User: The target is a pyridoxamine 5'-phosphate oxidase family protein from Flavobacteriales.

Target sequence: MKLTAEIKDSLSTSVLCWLATSSAENIPNVSPKEIFSYFENDSIIVANIASPQTVRNIKQNKNVCISFIDILKQKGFQLKGTAEVIEKSSSEFSKMENILTS

Starting nanobody, numbered sequentially: QVQLQESGGGLVQAGGSLRLSCAASGRTFILRQMGWFRQAPGKEREFVATIFLLLGYAYYTDSVKGRFTISRDNAKNTVYLQMNSLKPDDTAVYYCAATTKTGIIRRKPEYYDYWGQGTQVTVSS

Folding the sequences together gives this model.
């Protein structure tokens, strides 16, 4: 799925997005995220702070959903895809951190 | 709109501690991040720390990690900077700043729309 200009704009003005994951046993988890950004036309980077169940779920089941809403416009998005955890030890970590920092 | 008032600055010996406060008033519900910048004589204003107001996540410049802690009290619309193990290099005017921008960590001054007047912190050796 490609991120449209409308989706990018909505994400950029959202206070929170909600990241849904599920365990290998199909037990769902949803947690709010305050630090995030789109990346290129097909990805969203999310800082995962104090949400260990999110990490455990993604390592067992990569299927995720991100939701966000503009309450005033009564417009929301639900984006489904696969996730990967980027650890501090990874060579990619500083790149991802830089995208989340301005 | 929004007004920021710093307090808690002063003179302290190296190794000491100081706690800065920044009280926000006005339309505070629009604020998303609040933080601290500092400016020493003859230097550019530099980022110190910021906190996301809703979930409370904090980010620090490298030179203060482990020594400074930013926190917030949303009921009082106040952000704090606890400064421990102070060094003479920490001497500066400390400015509270706030932004309405979401999503990413904002370290550049141009992203902050509201500023306090500054409070002097002086660390003597």
């Amino acid at each position: 799925m490609k991120l449209t200009a409308e989706i990018k704009d909505s994400l950029s003005t959202s206070v929170l997005c909600w990241l849904a994951t599920s365990s290998a046993e199909n037990i769902p988890n949803v947690s709010p995220k305050e630090i995030f950004s789109y990346f290129e036309n097909d990805s969203i980077i999310v800082a995962n702070i104090a949400s260990p169940q999110t990490v455990r779920n993604i390592k067992q089941n990569k299927n995720v959903c991100i939701s966000f809403i503009d309450i005033l416009k009564q417009k929301g998005f639900q984006l489904k895809g696969t996730a990967e955890v980027i650890e501090k030890s990874s060579s990619e970590f500083s790149k991802m951190e830089n995208i989340l920092t301005s | 709109q929004v007004q920021l008032q710093e307090s808690g600055g002063g003179l302290v010996q190296a190794g000491g501690s100081l706690r800065l406060s920044c009280a926000a008033s006005g339309r505070t519900f629009i604020l998303r991040q609040m933080g601290w910048f500092r400016q020493a004589p003859g230097k550019e204003r530099e980022f110190v720390a910021t906190i996301f107001l809703l979930l409370g996540y904090a980010y620090y410049t490298d030179s203060v990690k482990g020594r400074f802690t930013i926190s917030r009290d949303n009921a009082k619309n106040t952000v704090y900077l606890q400064m421990n193990s102070l060094k003479p290099d920490d001497t500066a005017v400390y400015y509270c700043a706030a932004t309405t921008k979401t999503g990413i960590i904002r370290r550049k001054p141009e992203y902050y729309d509201y500023w306090g007047q500054g409070t002097q912190v002086t660390v003597s050796s």

All structures and changes in binding here are predictions, not measurements.

In the first round, what does T102G in the binder's CDR3 do?

Reply: The design is predicted to bind more weakly. Threonine hydrogen-bonds to the backbone of target S12 and S14 and rests against S14 and V15. Glycine keeps no lasting contact, and binder I104 and Y111 also lose interactions with target S102. The starting design remains the template.

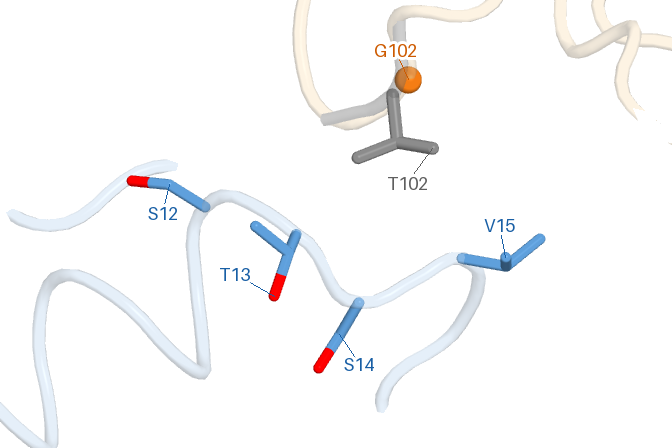
T102G beside target S12 to V15, with the old side chain gray, the new one orange and target residues blue. Each close-up shows one of several predicted models, with close polar atoms joined by dashes; the text counts only contacts that most of the models share.

User: What about R107E, also in CDR3?

Reply: It is expected to be a weaker binder and is set aside. Both residues touch target T101 and form a backbone hydrogen bond with target S102, so the contacts do not explain it. The charge reversal may be responsible.

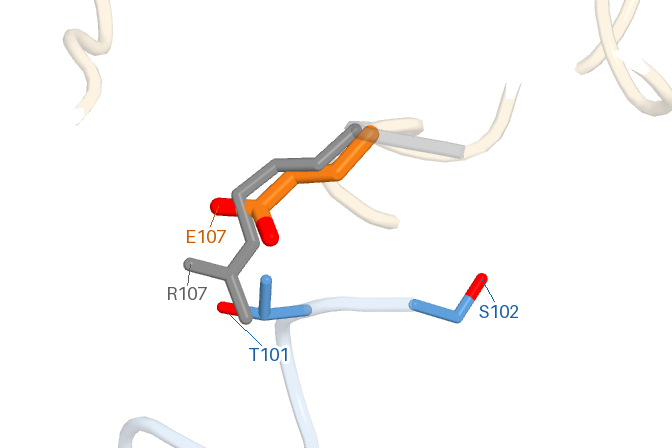
R107E with target T101 and S102.

User: How does R32T in CDR1 fare?

Reply: This design is predicted to bind more tightly and becomes the template. Threonine touches target V15 just as arginine does. A small, uncharged side chain may sit more comfortably beside that hydrophobic residue, though the contacts show no difference.

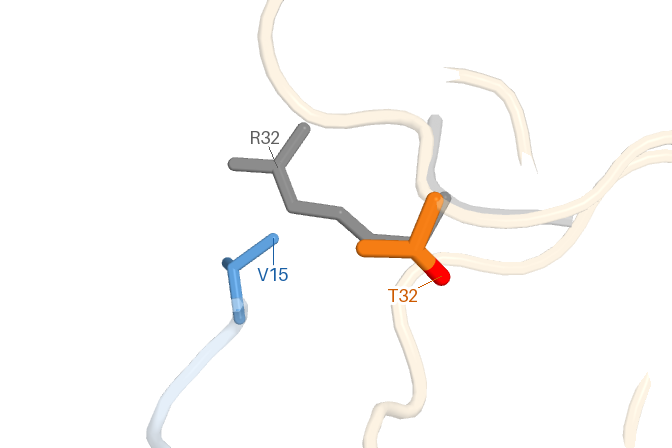
R32T next to target V15.

User: And Y57P in CDR2?

Reply: Predicted binding is about the same, so the template stays. Proline preserves tyrosine's contacts with target I35 and I49, and binder Y59 now reaches I35 too. A compact nonpolar ring seems sufficient for these isoleucines.

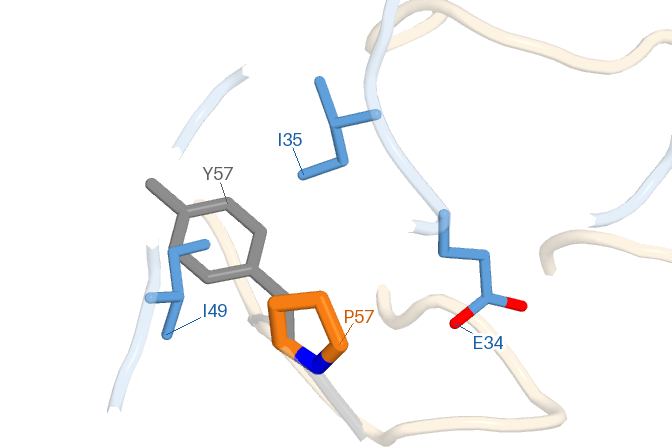
Y57P near target E34, I35 and I49.

User: What happens with T102S?

Reply: The result is expected to be a weaker binder, so threonine stays. Serine retains the hydrogen bonds to the backbone of target S12 and S14 but loses the close fit against S14 and V15. That suggests threonine's methyl group matters alongside its hydroxyl.

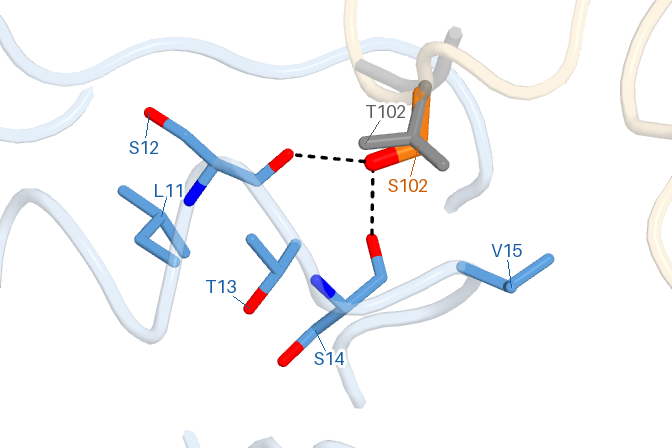
T102S alongside target L11 to V15.

User: What does L55K do in CDR2?

Reply: It is predicted to bind more weakly and is dropped. Leucine nestles against target L16, P32, K33 and E34. Lysine keeps the contact and backbone hydrogen bond with E34 and adds a bond to P32's backbone, but gives up the other nonpolar contacts.

Binder T32 also loses target V15, and binder L54 its bond to E34, while binder Y59 gains target T101. A charged side chain probably suits this partly hydrophobic patch poorly.

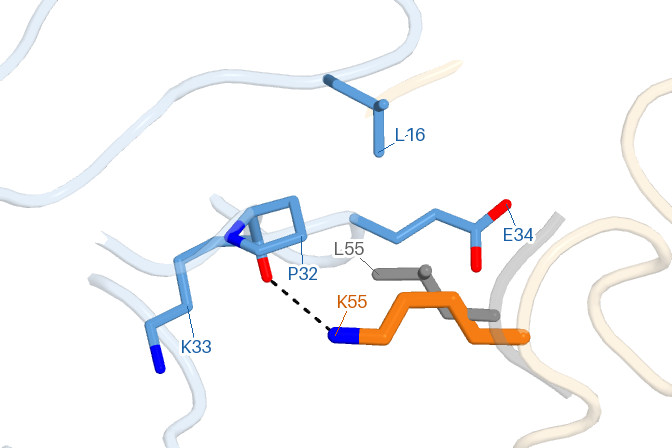
L55K among target L16, P32, K33 and E34.

User: How about G103L in CDR3?

Reply: This is expected to be a much weaker binder, and the template is unchanged. Glycine makes a backbone hydrogen bond with target F36, in a strand. With leucine, the binder cannot be placed reliably, so the new contacts are unknown. Crowding is one possible cause.

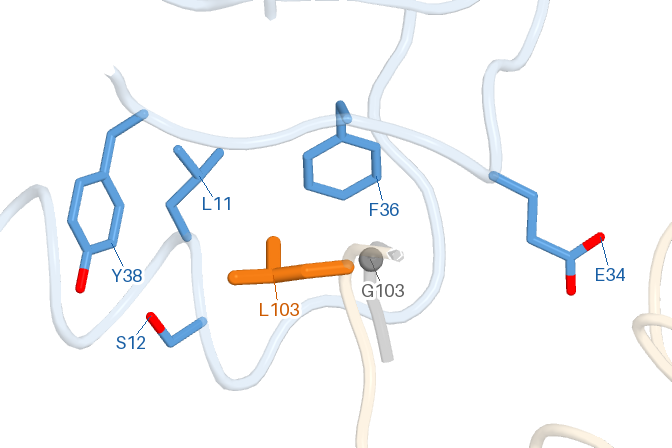
G103L with target L11, S12, E34, F36 and Y38.

User: What comes of Y111D in CDR3?

Reply: Little change in binding is predicted, and it is not adopted. Tyrosine leans on target S102, whereas aspartate hydrogen-bonds to it, and the bonds from binder I105 and R107 to that serine rearrange. The aromatic ring appears dispensable.

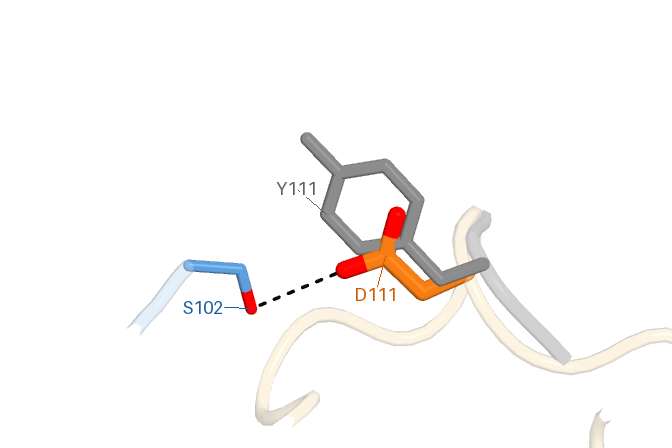
Y111D beside target S102.

User: And T102I?

Reply: The design is predicted to bind more weakly, so the template holds. Isoleucine touches target T13, S14 and V15 but has no hydroxyl to bond with the backbone of S12 and S14. Binder Y57 and K108 gain hydrogen bonds to target I49 and S102, apparently without compensating. Taken with glycine and serine, this suggests the position needs both a hydroxyl and a snug fit.

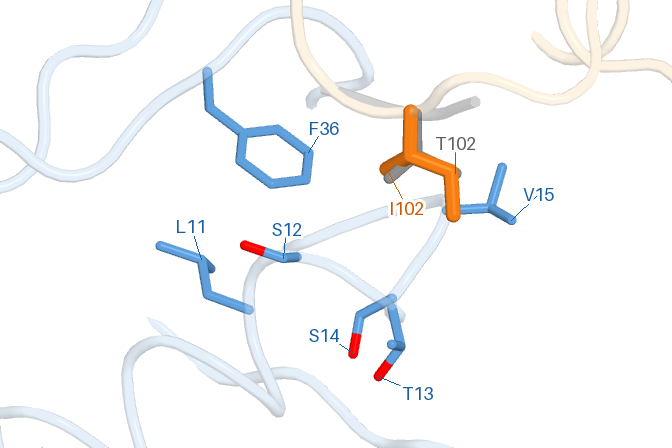
T102I near target L11 to V15 and F36.

User: What if a round combines L54F in CDR2 with G103Q?

Reply: The pair is expected to make a weaker binder, and neither is kept. Phenylalanine preserves leucine's contacts with target V15 and L16 and its backbone bond to E34. Glutamine keeps the backbone bond to target F36 and adds contacts and hydrogen bonds with S12 and F36.

Elsewhere, binder T32 loses target V15, while binder Y59 and K108 gain interactions with target I35 and S102. The G103L result casts suspicion on glutamine, but this round cannot separate the two replacements.

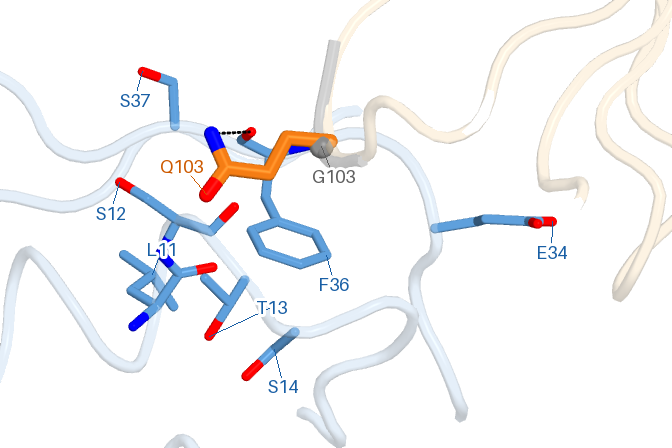
G103Q with target L11 to S14, E34, F36 and S37.

User: What about L54V together with Y57P?

Reply: This combination is predicted to bind more tightly and becomes the template. Valine keeps leucine's contact with target L16 and backbone bond to E34, and now lies against E34 rather than V15. Proline still covers target I35 and I49, binder Y59 gains I35, and binder T32 loses V15.

Since Y57P alone makes little difference, the gain probably comes from valine or from the pairing. Smaller side chains may let CDR2 settle better.

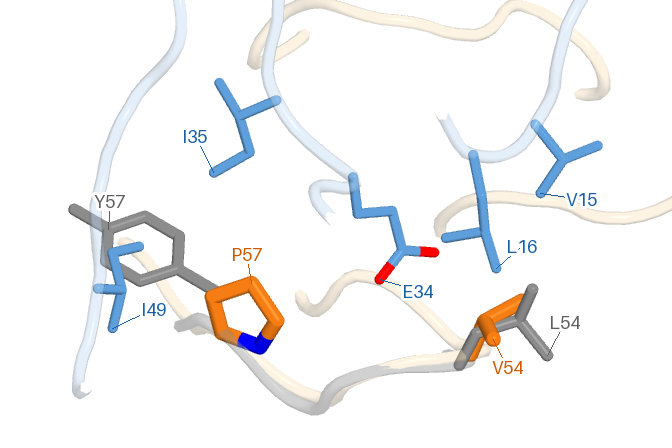
L54V and Y57P with target V15, L16, E34, I35 and I49.

User: How do L55F and R107A fare together?

Reply: A weaker binder is expected, so both are left out. Phenylalanine retains leucine's interactions with target L16, P32 and E34 but loses K33. Alanine keeps the backbone bond to target S102 but lacks arginine's contact with T101. Binder I105 and Y59 both lose target I35, with Y59 touching T101 instead. Either replacement could be responsible.

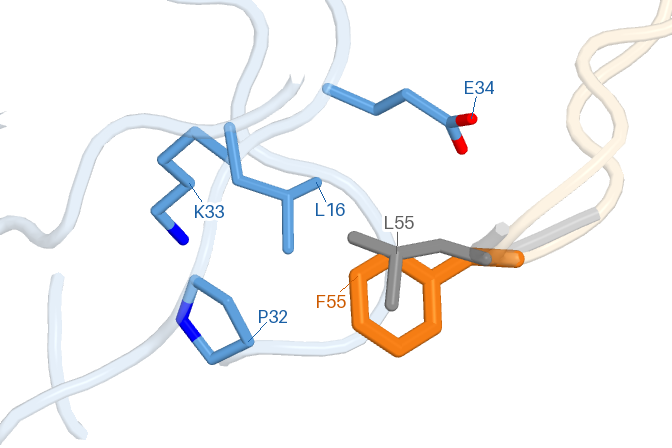
L55F near target L16, P32, K33 and E34.

User: What does I104H do in CDR3?

Reply: It is expected to be a stronger binder and is the new template. Isoleucine touches only target L100. Histidine keeps that contact and also touches and hydrogen-bonds to target S37 and S102, while binder R106 gains contact with S102. Its polar ring seems well matched to a site where serines accompany a leucine.

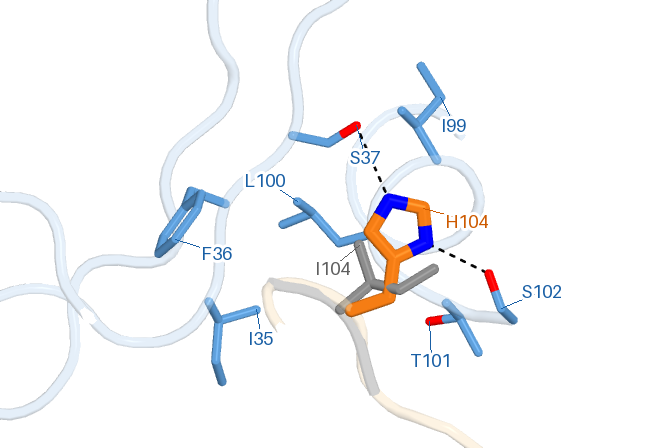
I104H with target I35 to S37 and I99 to S102.

User: And Y111I?

Reply: Binding is predicted to stay about level, and the template keeps tyrosine. Isoleucine loses tyrosine's contact with target S102 and finds no stable alternative. Binder K108 loses its backbone bond to that serine, while binder R106 switches from touching it to hydrogen-bonding. As with aspartate, position 111 seems to matter little.

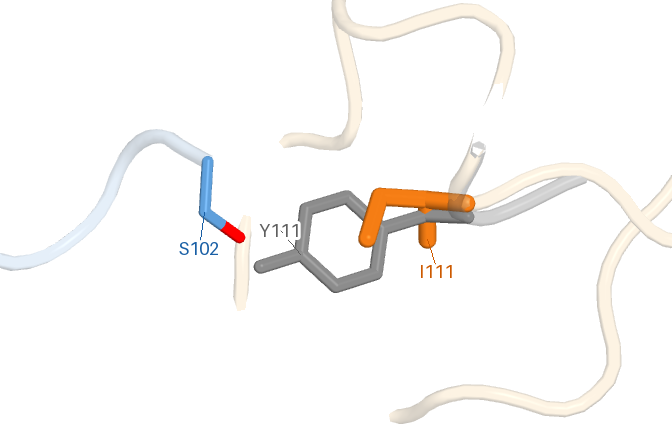
Y111I near target S102.

User: What does L55F do by itself?

Reply: It is predicted to bind more weakly and is not carried forward. Phenylalanine again keeps target L16, P32 and E34 and loses K33, so it could account for some of the decline in the earlier pair. Hydrophobicity alone seems insufficient, and leucine's branched shape probably fits better than a flat ring.

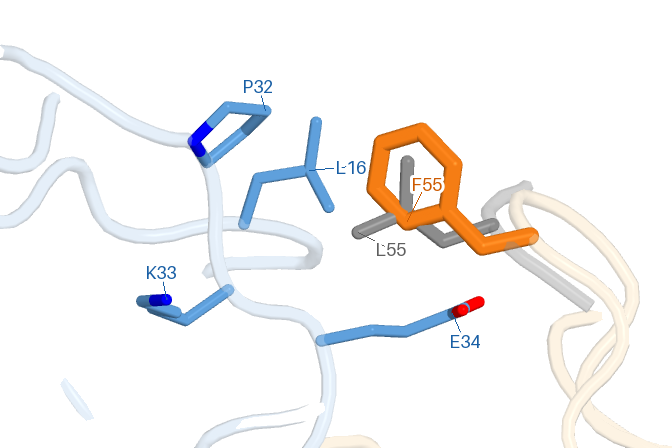
L55F alone, among target L16, P32, K33 and E34.

User: How does G103Y turn out?

Reply: The design is predicted to bind far more weakly, so glycine stays. Tyrosine preserves the backbone bond to target F36 and adds contacts with L11, S12, F36 and S37. Binder T102 also reaches target T13, and binder H104 bonds to the backbone of target I99.

These gains do not explain the decline. Every design with a side chain here is predicted to lose affinity, so the loop may need glycine's small size or backbone freedom.

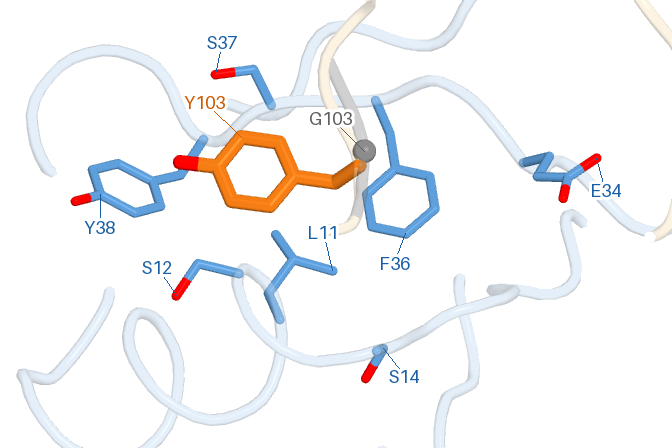
G103Y with target L11, S12, S14, E34 and F36 to Y38.

User: Which design comes out best overall?

Reply: The template carrying R32T, L54V, Y57P and I104H. It is expected to be a much stronger binder than the starting nanobody, and its interface is modelled with confidence.

Its sequence is: QVQLQESGGGLVQAGGSLRLSCAASGRTFILTQMGWFRQAPGKEREFVATIFLVLGPAYYTDSVKGRFTISRDNAKNTVYLQMNSLKPDDTAVYYCAATTKTGHIRRKPEYYDYWGQGTQVTVSS

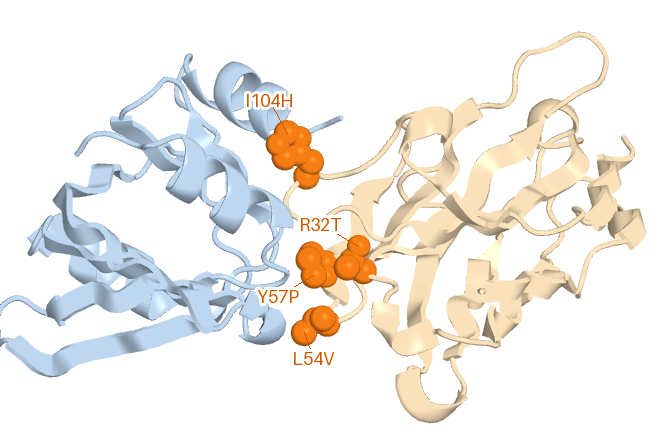
The whole final complex, with the target pale blue, the binder pale orange and side chains that differ from the start as orange spheres.

User: What does this target want from a binder?

Reply: The predictions favor an interface carried by CDR2 and CDR3. In CDR2, they favor leucine at 55, against target L16 and P32 to E34, and the compact pairing of V54 and P57. Binder F52, Y59 and I105 also cover target I35, though none is varied here.

In CDR3, they favor threonine at 102, offering a hydroxyl and a methyl to the target's S12 to V15 stretch, and glycine at 103, bonding to the backbone of target F36. Histidine at 104 suits target S37, L100 and S102, while the backbone of binder I105, R107 and K108 holds the target's chain end. Position 111 is tolerant, and in CDR1 threonine is preferred to arginine at 32, even though it ends without a steady target contact.

The predictions disfavor lysine or phenylalanine at binder position 55, losing either of threonine's features at 102, glutamate at 107 and bulk at 103, even when that bulk adds contacts.